A proline closes a loop crowded with lysines and glutamates on Hfq, the RNA chaperone of Enterococcus. That loop and the neighbouring strands form the site for a nanobody of 112 residues. Every structure and every verdict on binding here is computed, and none has been checked by experiment.

Target sequence: MENRTTERQKAFRPKRPVKRMPNQRELLERKKGQLVKVAFLDGKMVTGTLLEIGKYECLLAVKEKEQPVIVYKHAIKYLY

Starting nanobody: EVQLVESGGGLVQAGGSLRLSCVASGITISRRSMAWYRQPPGNERDWVATISQNIAFYADSVKGRFTVSRDNAKNTLYLQMNSLEPEDTATYYCWDERNMIWGQGTLVTVSS

Predicted starting complex, target first:
């Protein structure tokens, strides 16, 4: 939208436009198509390519698996 | 030895279509995750699409325009690219998830 948007960017701060920290979904979206390491709460780890991000789960392409692996977000300790 | 050989690249006008091929040898592609990546000039390699078993996954930028498929009898992975845009200009690479190998790439140039 090109009306007075450029002037608003210059003026900056008509409201609370402050950029917040990316949430979990946004960080995961940046990793789609990338090789990721998933550490689970039970101590196990999986490495695979992040294919899709659902509300409660992720799908990974894993080297030894013929099908996408479903990884439930609530089981993840961290991912990188 | 496992090899992936891409072909089908070329010069095409915006709005046009191309089909890329990736012929695999030394492996059978029917039972593994295969993918397409692309590297625009001067940029890093970006994910385009993956086919795993019979399910296709796409980067948001190509969804609805590109289709990944495979012909198991020919051991060949395809990427049908429709409604091409100048931003699709890149070298396209085939990727085999299991062996973690790349093909040599095929150049696609989309002119406006």
């Amino acid at each position: 939208m090109e009306n007075r948007t450029t002037e608003r960017q210059k003026a900056f701060r008509p409201k609370r436009p402050v950029k917040r920290m990316p949430n979990q979904r946004e960080l995961l979206e940046r990793k789609k198509g990338q090789l990721v390491k998933v550490a689970f709460l039970d101590g196990k780890m999986v490495t695979g390519t992040l294919l899709e991000i659902g509300k409660y789960e992720c799908l990974l392409a894993v080297k030894e698996k013929e099908q996408p692996v479903i990884v439930y977000k609530h089981a993840i300790k961290y991912l990188y | 030895e496992v090899q992936l050989v891409e072909s089908g690249g070329g010069l095409v006008q915006a709005g046009g279509s191309l089909r890329l091929s990736c012929v695999a040898s030394g492996i059978t592609i029917s039972r593994r995750s295969m993918a397409w990546y692309r590297q625009p000039p001067g940029n890093e390699r970006d994910w385009v699409a993956t086919i795993s078993q019979n399910i296709a996954f796409y980067a948001d930028s190509v969804k609805g325009r590109f289709t990944v498929s495979r012909d198991n009898a020919k051991n060949t992975l395809y990427l049908q690219m429709n409604s091409l845009e100048p931003e699709d200009t890149a070298t396209y690479y085939c990727w085999d998830e299991r062996n973690m190998i790349w093909g040599q790439g095929t150049l696609v140039t989309v002119s406006s």

Numbering runs sequentially along each chain, without an antibody scheme. At the start, the nanobody's CDR2 residues T50, S52, Q53, I55 and F57 cover a patch formed by the target's L51, E52, L59, Q67 and the proline, P68. In CDR1, R31 makes a salt bridge with the target's E66, and in CDR3, E97 meets the target's T49 and A61. Framework residues Y37, W47 and D60 engage the target around K32 and G33. Each mutant is built on the running best and compared with it, and replacements always refer to the nanobody.

Given S52V and E97Q, the binder is predicted to bind the target far more readily. In CDR2, serine touched only the target's P68, while valine also reaches Q67. In CDR3, glutamine keeps the hydrogen bond to the target's T49 and adds one to the backbone of A61, plausibly because an amide can donate where a carboxylate only accepts. The binder's K63 also gains a salt bridge with the target's E52. The replacements share the credit, and both are carried forward.

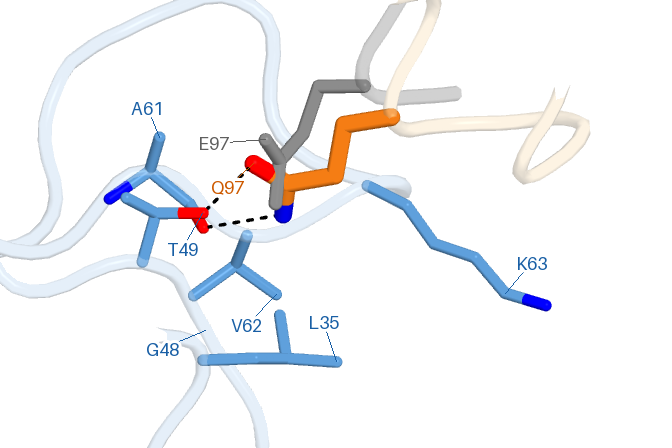
E97Q is shown near the target's T49 and A61, with the old side chain gray, the new one orange and target residues blue. Dashes in these pictures mark polar contacts in a single prediction; the text goes by what most predictions agree on, which may be fewer bonds.

If R31Q and F57S are made, the binder is expected to bind worse. Arginine lay against the target's E66, which glutamine only grazes. The phenylalanine ring spanned the target's L51, E52, L59 and P68. Serine offers E52 a hydrogen bond but gives up L59 and P68, probably a poor trade on a largely nonpolar patch.

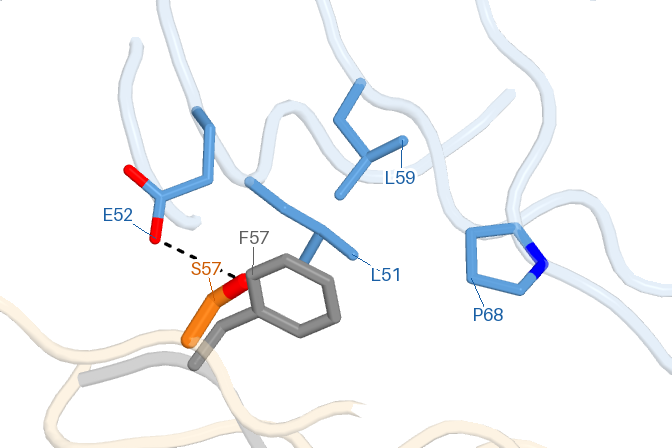
F57S is shown with the target's L51, E52, L59 and P68.

With Q53G and M100E in place, predicted binding is stronger than for the running best. The CDR2 glutamine hydrogen-bonded to the target's Q67, whereas glycine makes a backbone-to-backbone hydrogen bond with E66. Losing the side chain may let the loops approach, and the binder's V52 now touches E66 too. In CDR3, E100 loses methionine's contact with the target's L35, but W95 picks up that leucine and R98 meets the target's E64. This mutant becomes the running best.

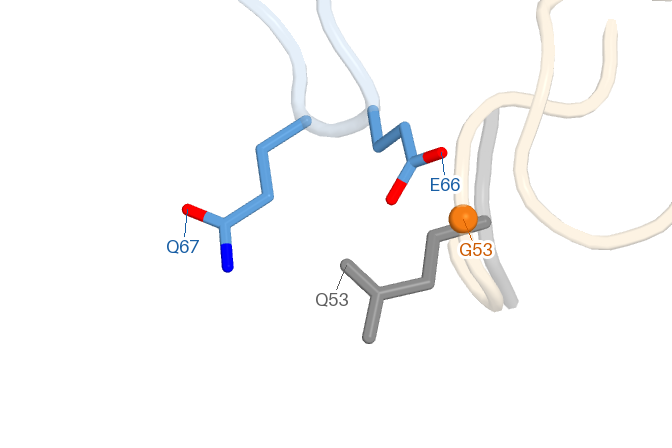
Q53G is shown beside the target's E66 and Q67.

Carrying S30M and T50N, the binder is predicted to bind about as before. Methionine in CDR1 only brushes the target's E66, as serine did, and asparagine takes over threonine's contact with the target's L51. Some CDR3 contacts are exchanged, to no net advantage, and neither replacement is kept.

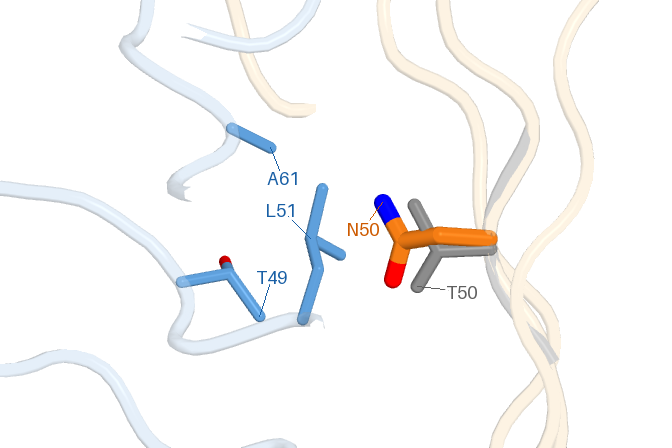
T50N is shown with the target's T49, L51 and A61.

If V52F, I55F and Q97N are made, the binder is expected to bind far worse. F52 extends to the target's A61, but F55 loses isoleucine's hold on P68. Asparagine, a carbon shorter than glutamine, makes neither hydrogen bond to the target's T49 and A61. The binder's R31 and G53 also let go of E66, suggesting that the added bulk disturbs the fit against the loop.

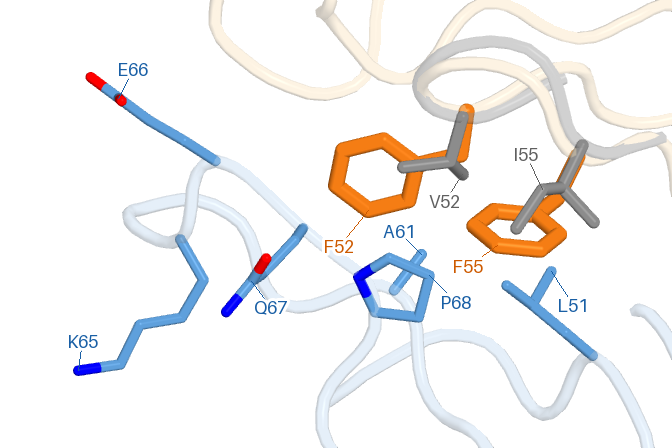
V52F and I55F are shown near the target's A61 and P68, with the old binder laid onto the new pose.

With T50V, V52T and R98K in place, predicted binding is far weaker. The original residues touched the target's L51, the stretch from E66 to P68, and E64, respectively. The replacements look mild, since valine and threonine have similar shapes and lysine keeps arginine's charge. Yet the binder cannot be placed reliably, so no contacts explain the result.

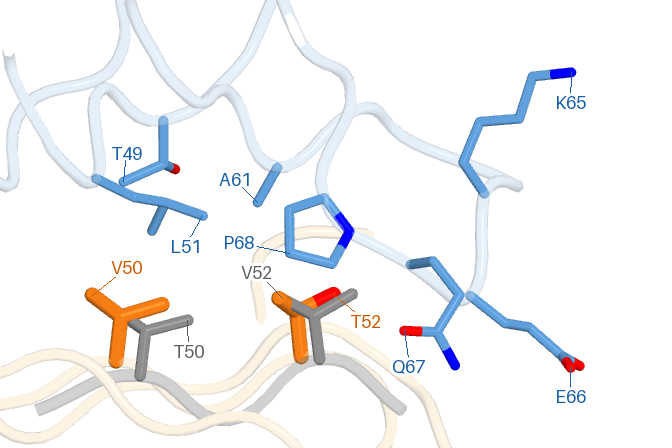
V52T and T50V are shown with the target's L51, A61 and E66 to P68.

Given W95E and R98F in CDR3, the binder is predicted to bind far less readily. Glutamate abandons the target's L35, a nonpolar partner better suited to tryptophan. F98 leaves the target's E64 for L35, A61, V62 and K63, while the binder's Q97 loses its grip on A61. The new ring may be displacing a more useful neighbour.

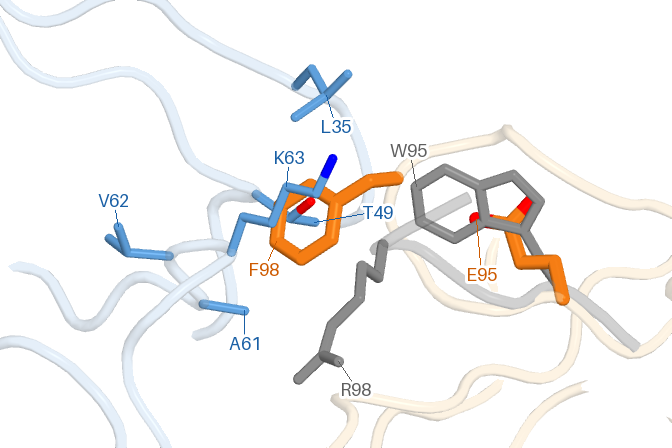
R98F and W95E are shown near the target's L35, A61 and K63, with the old binder laid onto the new pose.

If V52M and F57I are made, expected binding is far worse. Methionine keeps valine's partners and adds the target's A61 and K65. Isoleucine retains the target's L51 and E52 but, like serine earlier, misses L59 and P68. Hydrophobicity alone seems insufficient at position 57, and the wider reach at 52 does not rescue the mutant.

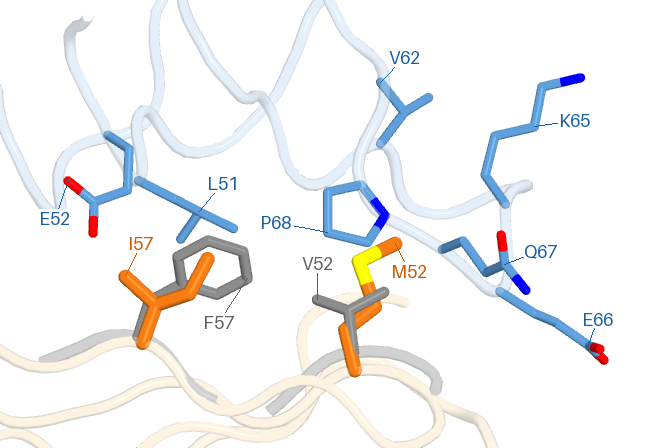
V52M and F57I are shown with the target's L51, E52 and K65 to P68.

With S33T, G53L and R98Q in place, modelled binding is far weaker than for the running best. Before, the binder's S33 skimmed the target's A61, G53 bonded to the backbone of E66, and R98 lay against E64. Now no trustworthy pose emerges. Leucine could obstruct the close backbone approach at 53, but there are no contacts to confirm it.

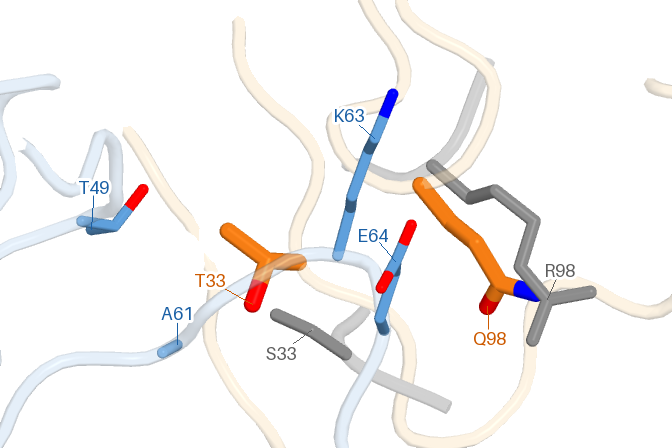
R98Q and S33T are shown near the target's A61, K63 and E64.

Bearing G53P and F57Y, the binder is predicted to bind far less readily. Proline touches the target's E66 but loses the backbone hydrogen bond, consistent with its rigid ring and lack of an amide hydrogen. Tyrosine retains all of phenylalanine's partners. Nearby, the binder's V52 slips off E66 and I55 off P68, which suggests a distorted CDR2.

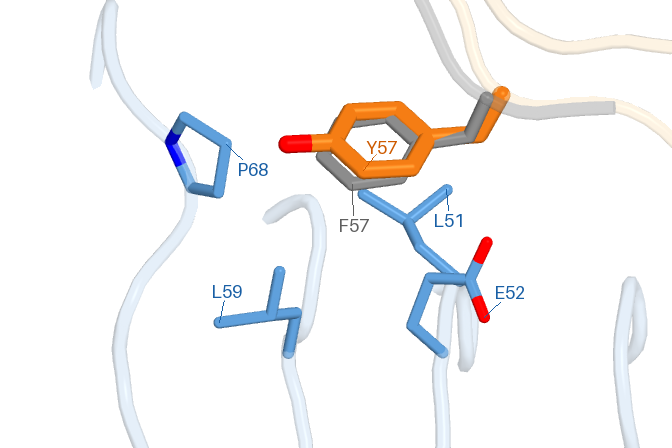
F57Y is shown against the target's L51, E52, L59 and P68.

If V52A and A56G are made, the binder is expected to bind worse. Alanine at 52 keeps only the target's P68, apparently too short to reach E66 and Q67. Position 56 has no lasting contact with either side chain. The contacts point to the smaller residue at 52, although glycine could act indirectly by loosening CDR2.

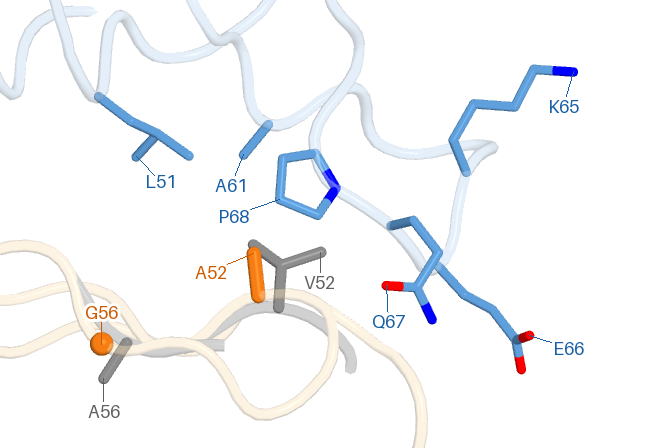
V52A and A56G are shown near the target's L51 and E66 to P68.

With S30G, S33K and R98Y in place, predicted binding is far weaker. G30 loses only a glancing touch on the target's E66. K33 reaches the target's A61 and hydrogen-bonds to T49, while Y98 trades the target's E64 for K63, with a backbone hydrogen bond. The binder's V52 loses E66 and W95 loses L35, but the contacts do not readily explain so large a drop.

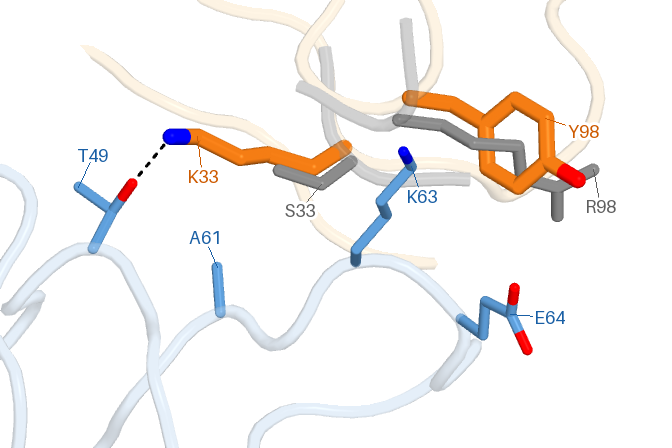
R98Y and S33K are shown with the target's T49, A61, K63 and E64.

Given R31N, S33Y and Q97Y, the binder is predicted to bind far less readily. N31 loses the salt bridge with the target's E66, and Y97 loses glutamine's hydrogen bonds. Y33 settles against the target's A61 and V62 and bonds to the backbone of K65. The whole pose shifts and the backbone bond from the binder's G53 breaks, as though the tyrosines need more room than this arrangement offers.

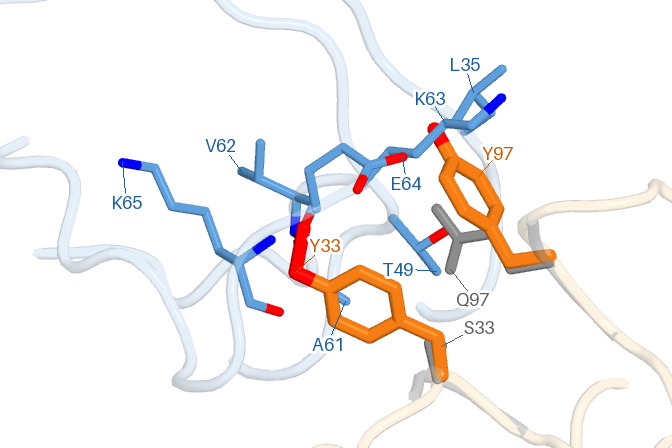
Q97Y and S33Y are shown near the target's T49, A61 and K65, with the old binder laid onto the new pose.

If T50S and F57Y are made, expected binding is worse. Without threonine's methyl group, S50 hardly reaches the target's L51. Tyrosine again covers the same patch as phenylalanine, while the binder's Q97 loses its bond to the target's T49. Thinner packing at 50 is a plausible cause, but the tyrosine hydroxyl cannot be cleared of blame.

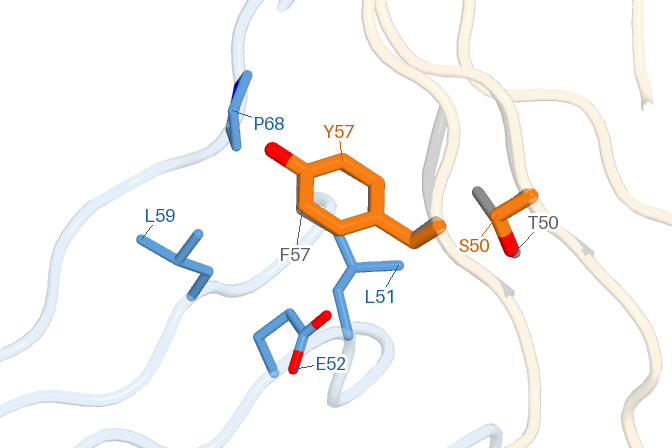
F57Y and T50S are shown with the target's L51, E52, L59 and P68.

With R31N and Q97S in place, modelled binding is far weaker than for the running best. Asparagine still touches the target's E66 but cannot form a salt bridge. Serine loses both of glutamine's hydrogen bonds and its packing against the target's A61. Like the earlier asparagine at 97, it seems too short to span the gap.

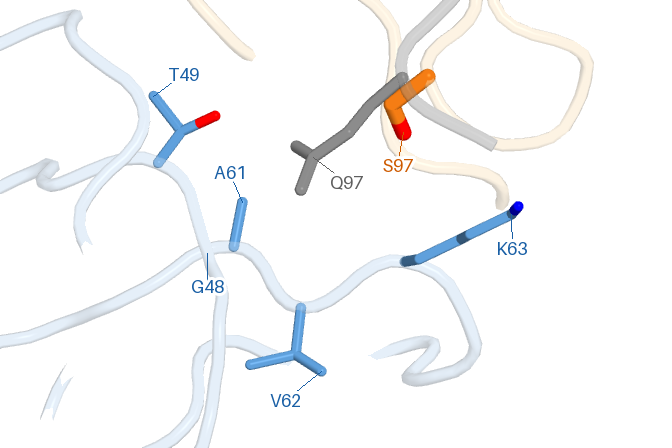
Q97S is shown near the target's T49, A61 and K63.

Carrying S30G, R31I and V52I, the binder is predicted to bind about as readily as before. G30 gives up a marginal contact, and I31 rests on the target's E66 without a salt bridge. I52 keeps valine's partners and adds the target's A61. The charge at 31 thus appears dispensable in this setting, which casts more suspicion on Q97S in the previous mutant. The running best is unchanged.

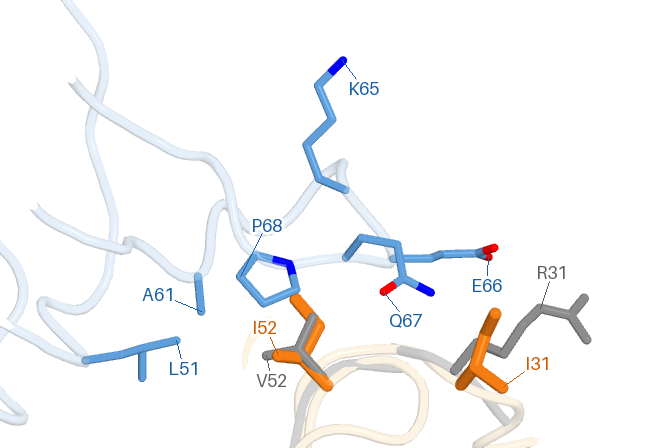
V52I and R31I are shown with the target's A61 and E66 to P68.

If T50L, G53A and F57I are made, the binder is expected to bind far worse. These CDR2 positions held the target's L51, the backbone of E66, and the patch around L59 and P68. The mutant finds no dependable pose, so the cause stays open, though the result matches earlier losses on replacing G53 or F57.

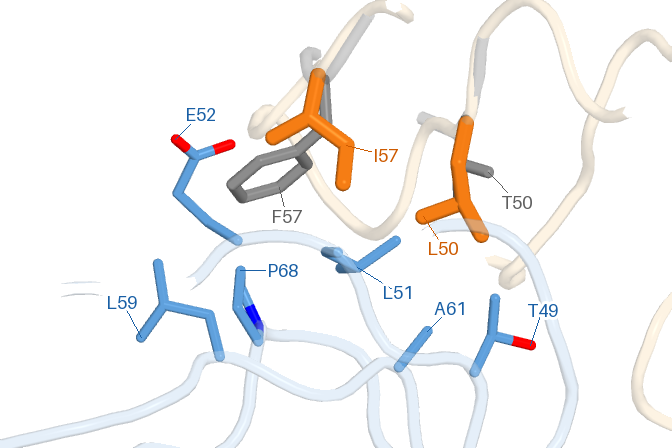
F57I and T50L are shown near the target's L51, L59 and P68, with the mutant laid onto the earlier design's pose.

With R32E, S33A and A56G in place, predicted binding is stronger than for the running best. The binder's R32 had no stable partner, whereas glutamate lies against the target's E64 and hydrogen-bonds to its backbone. Although both residues are acidic, a backbone amide can still donate to a carboxylate. A33 skims the target's A61 as serine did, and G56 stays clear. The binder's E100 gains a salt bridge with the target's K63, while W95 and R98 lose L35 and E64. No replacement is isolated, and all three are carried forward.

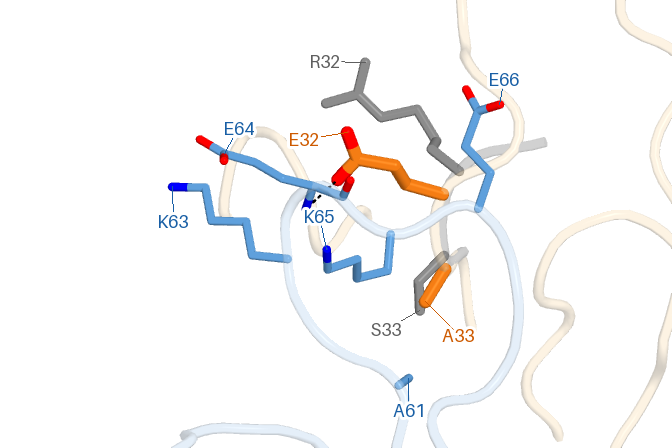
R32E and S33A are shown with the target's A61 and K63 to E66.

Given S30Y, E32H and R98W, the binder is predicted to bind much as before. Y30 finds no partner, and H32 loses the hold on the target's E64. Where arginine only grazed the target's K63, tryptophan makes a backbone hydrogen bond with it and lies along K63 to E66. Gains and losses may cancel, and the replacements are not kept.

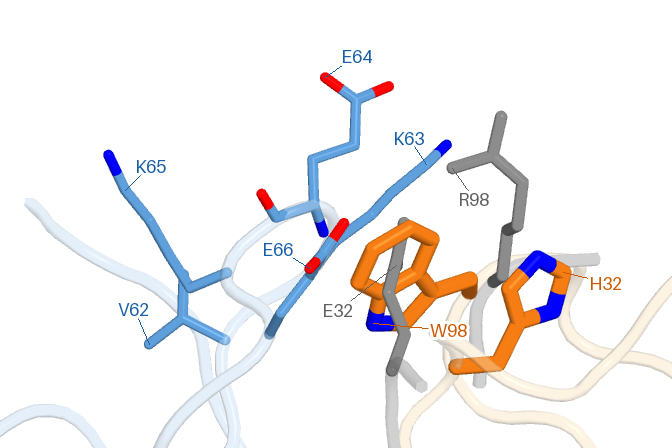
R98W and E32H are shown beside the target's loop from V62 to E66.

The best design overall therefore carries R32E, S33A, S52V, Q53G, A56G, E97Q and M100E. Its interface is modelled with confidence, and it is predicted to bind far better than the starting nanobody.

Final nanobody: EVQLVESGGGLVQAGGSLRLSCVASGITISREAMAWYRQPPGNERDWVATIVGNIGFYADSVKGRFTVSRDNAKNTLYLQMNSLEPEDTATYYCWDQRNEIWGQGTLVTVSS

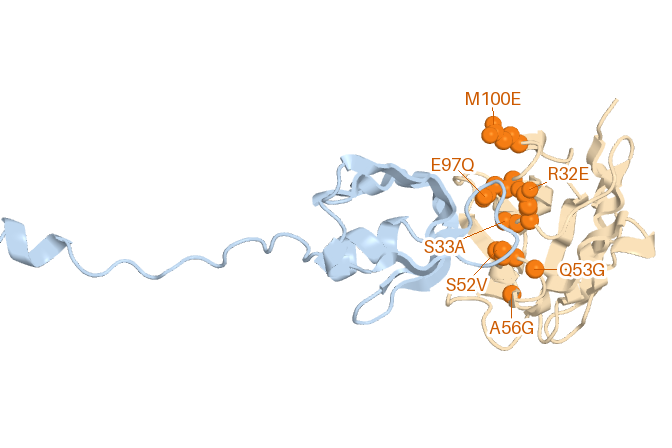
The whole final complex is shown with the target pale blue, the binder pale orange and side chains that differ from the start as orange spheres.

Because replacements always come in groups, the lessons are inferences from recurring patterns. The predictions favor a CDR2 that fits closely against the target's strands and loop. That means a compact, branched hydrophobic residue at 52, valine or isoleucine, against the target's E66 to P68, and glycine at 53 for the backbone bond to E66. It also means I55 on the target's P68, F57 across L51, E52, L59 and P68, and threonine or asparagine at 50 against L51. In CDR3, they favor glutamine at 97, with the length and amide to bond to both T49 and A61 of the target.

Around this core, the favored design sets E32 against the target's E64 backbone and E100 against the target's K63, and keeps the framework contacts with the target's K32, G33 and E52. Positions 30 and 31 allow some variety, while 98 is unpredictable. The predictions discourage any side chain at 53, anything larger than serine at 33, shorter or aromatic residues at 97, and replacing F57. They also discourage adding bulk merely to touch more of the target, since such additions often cost the contacts already in place.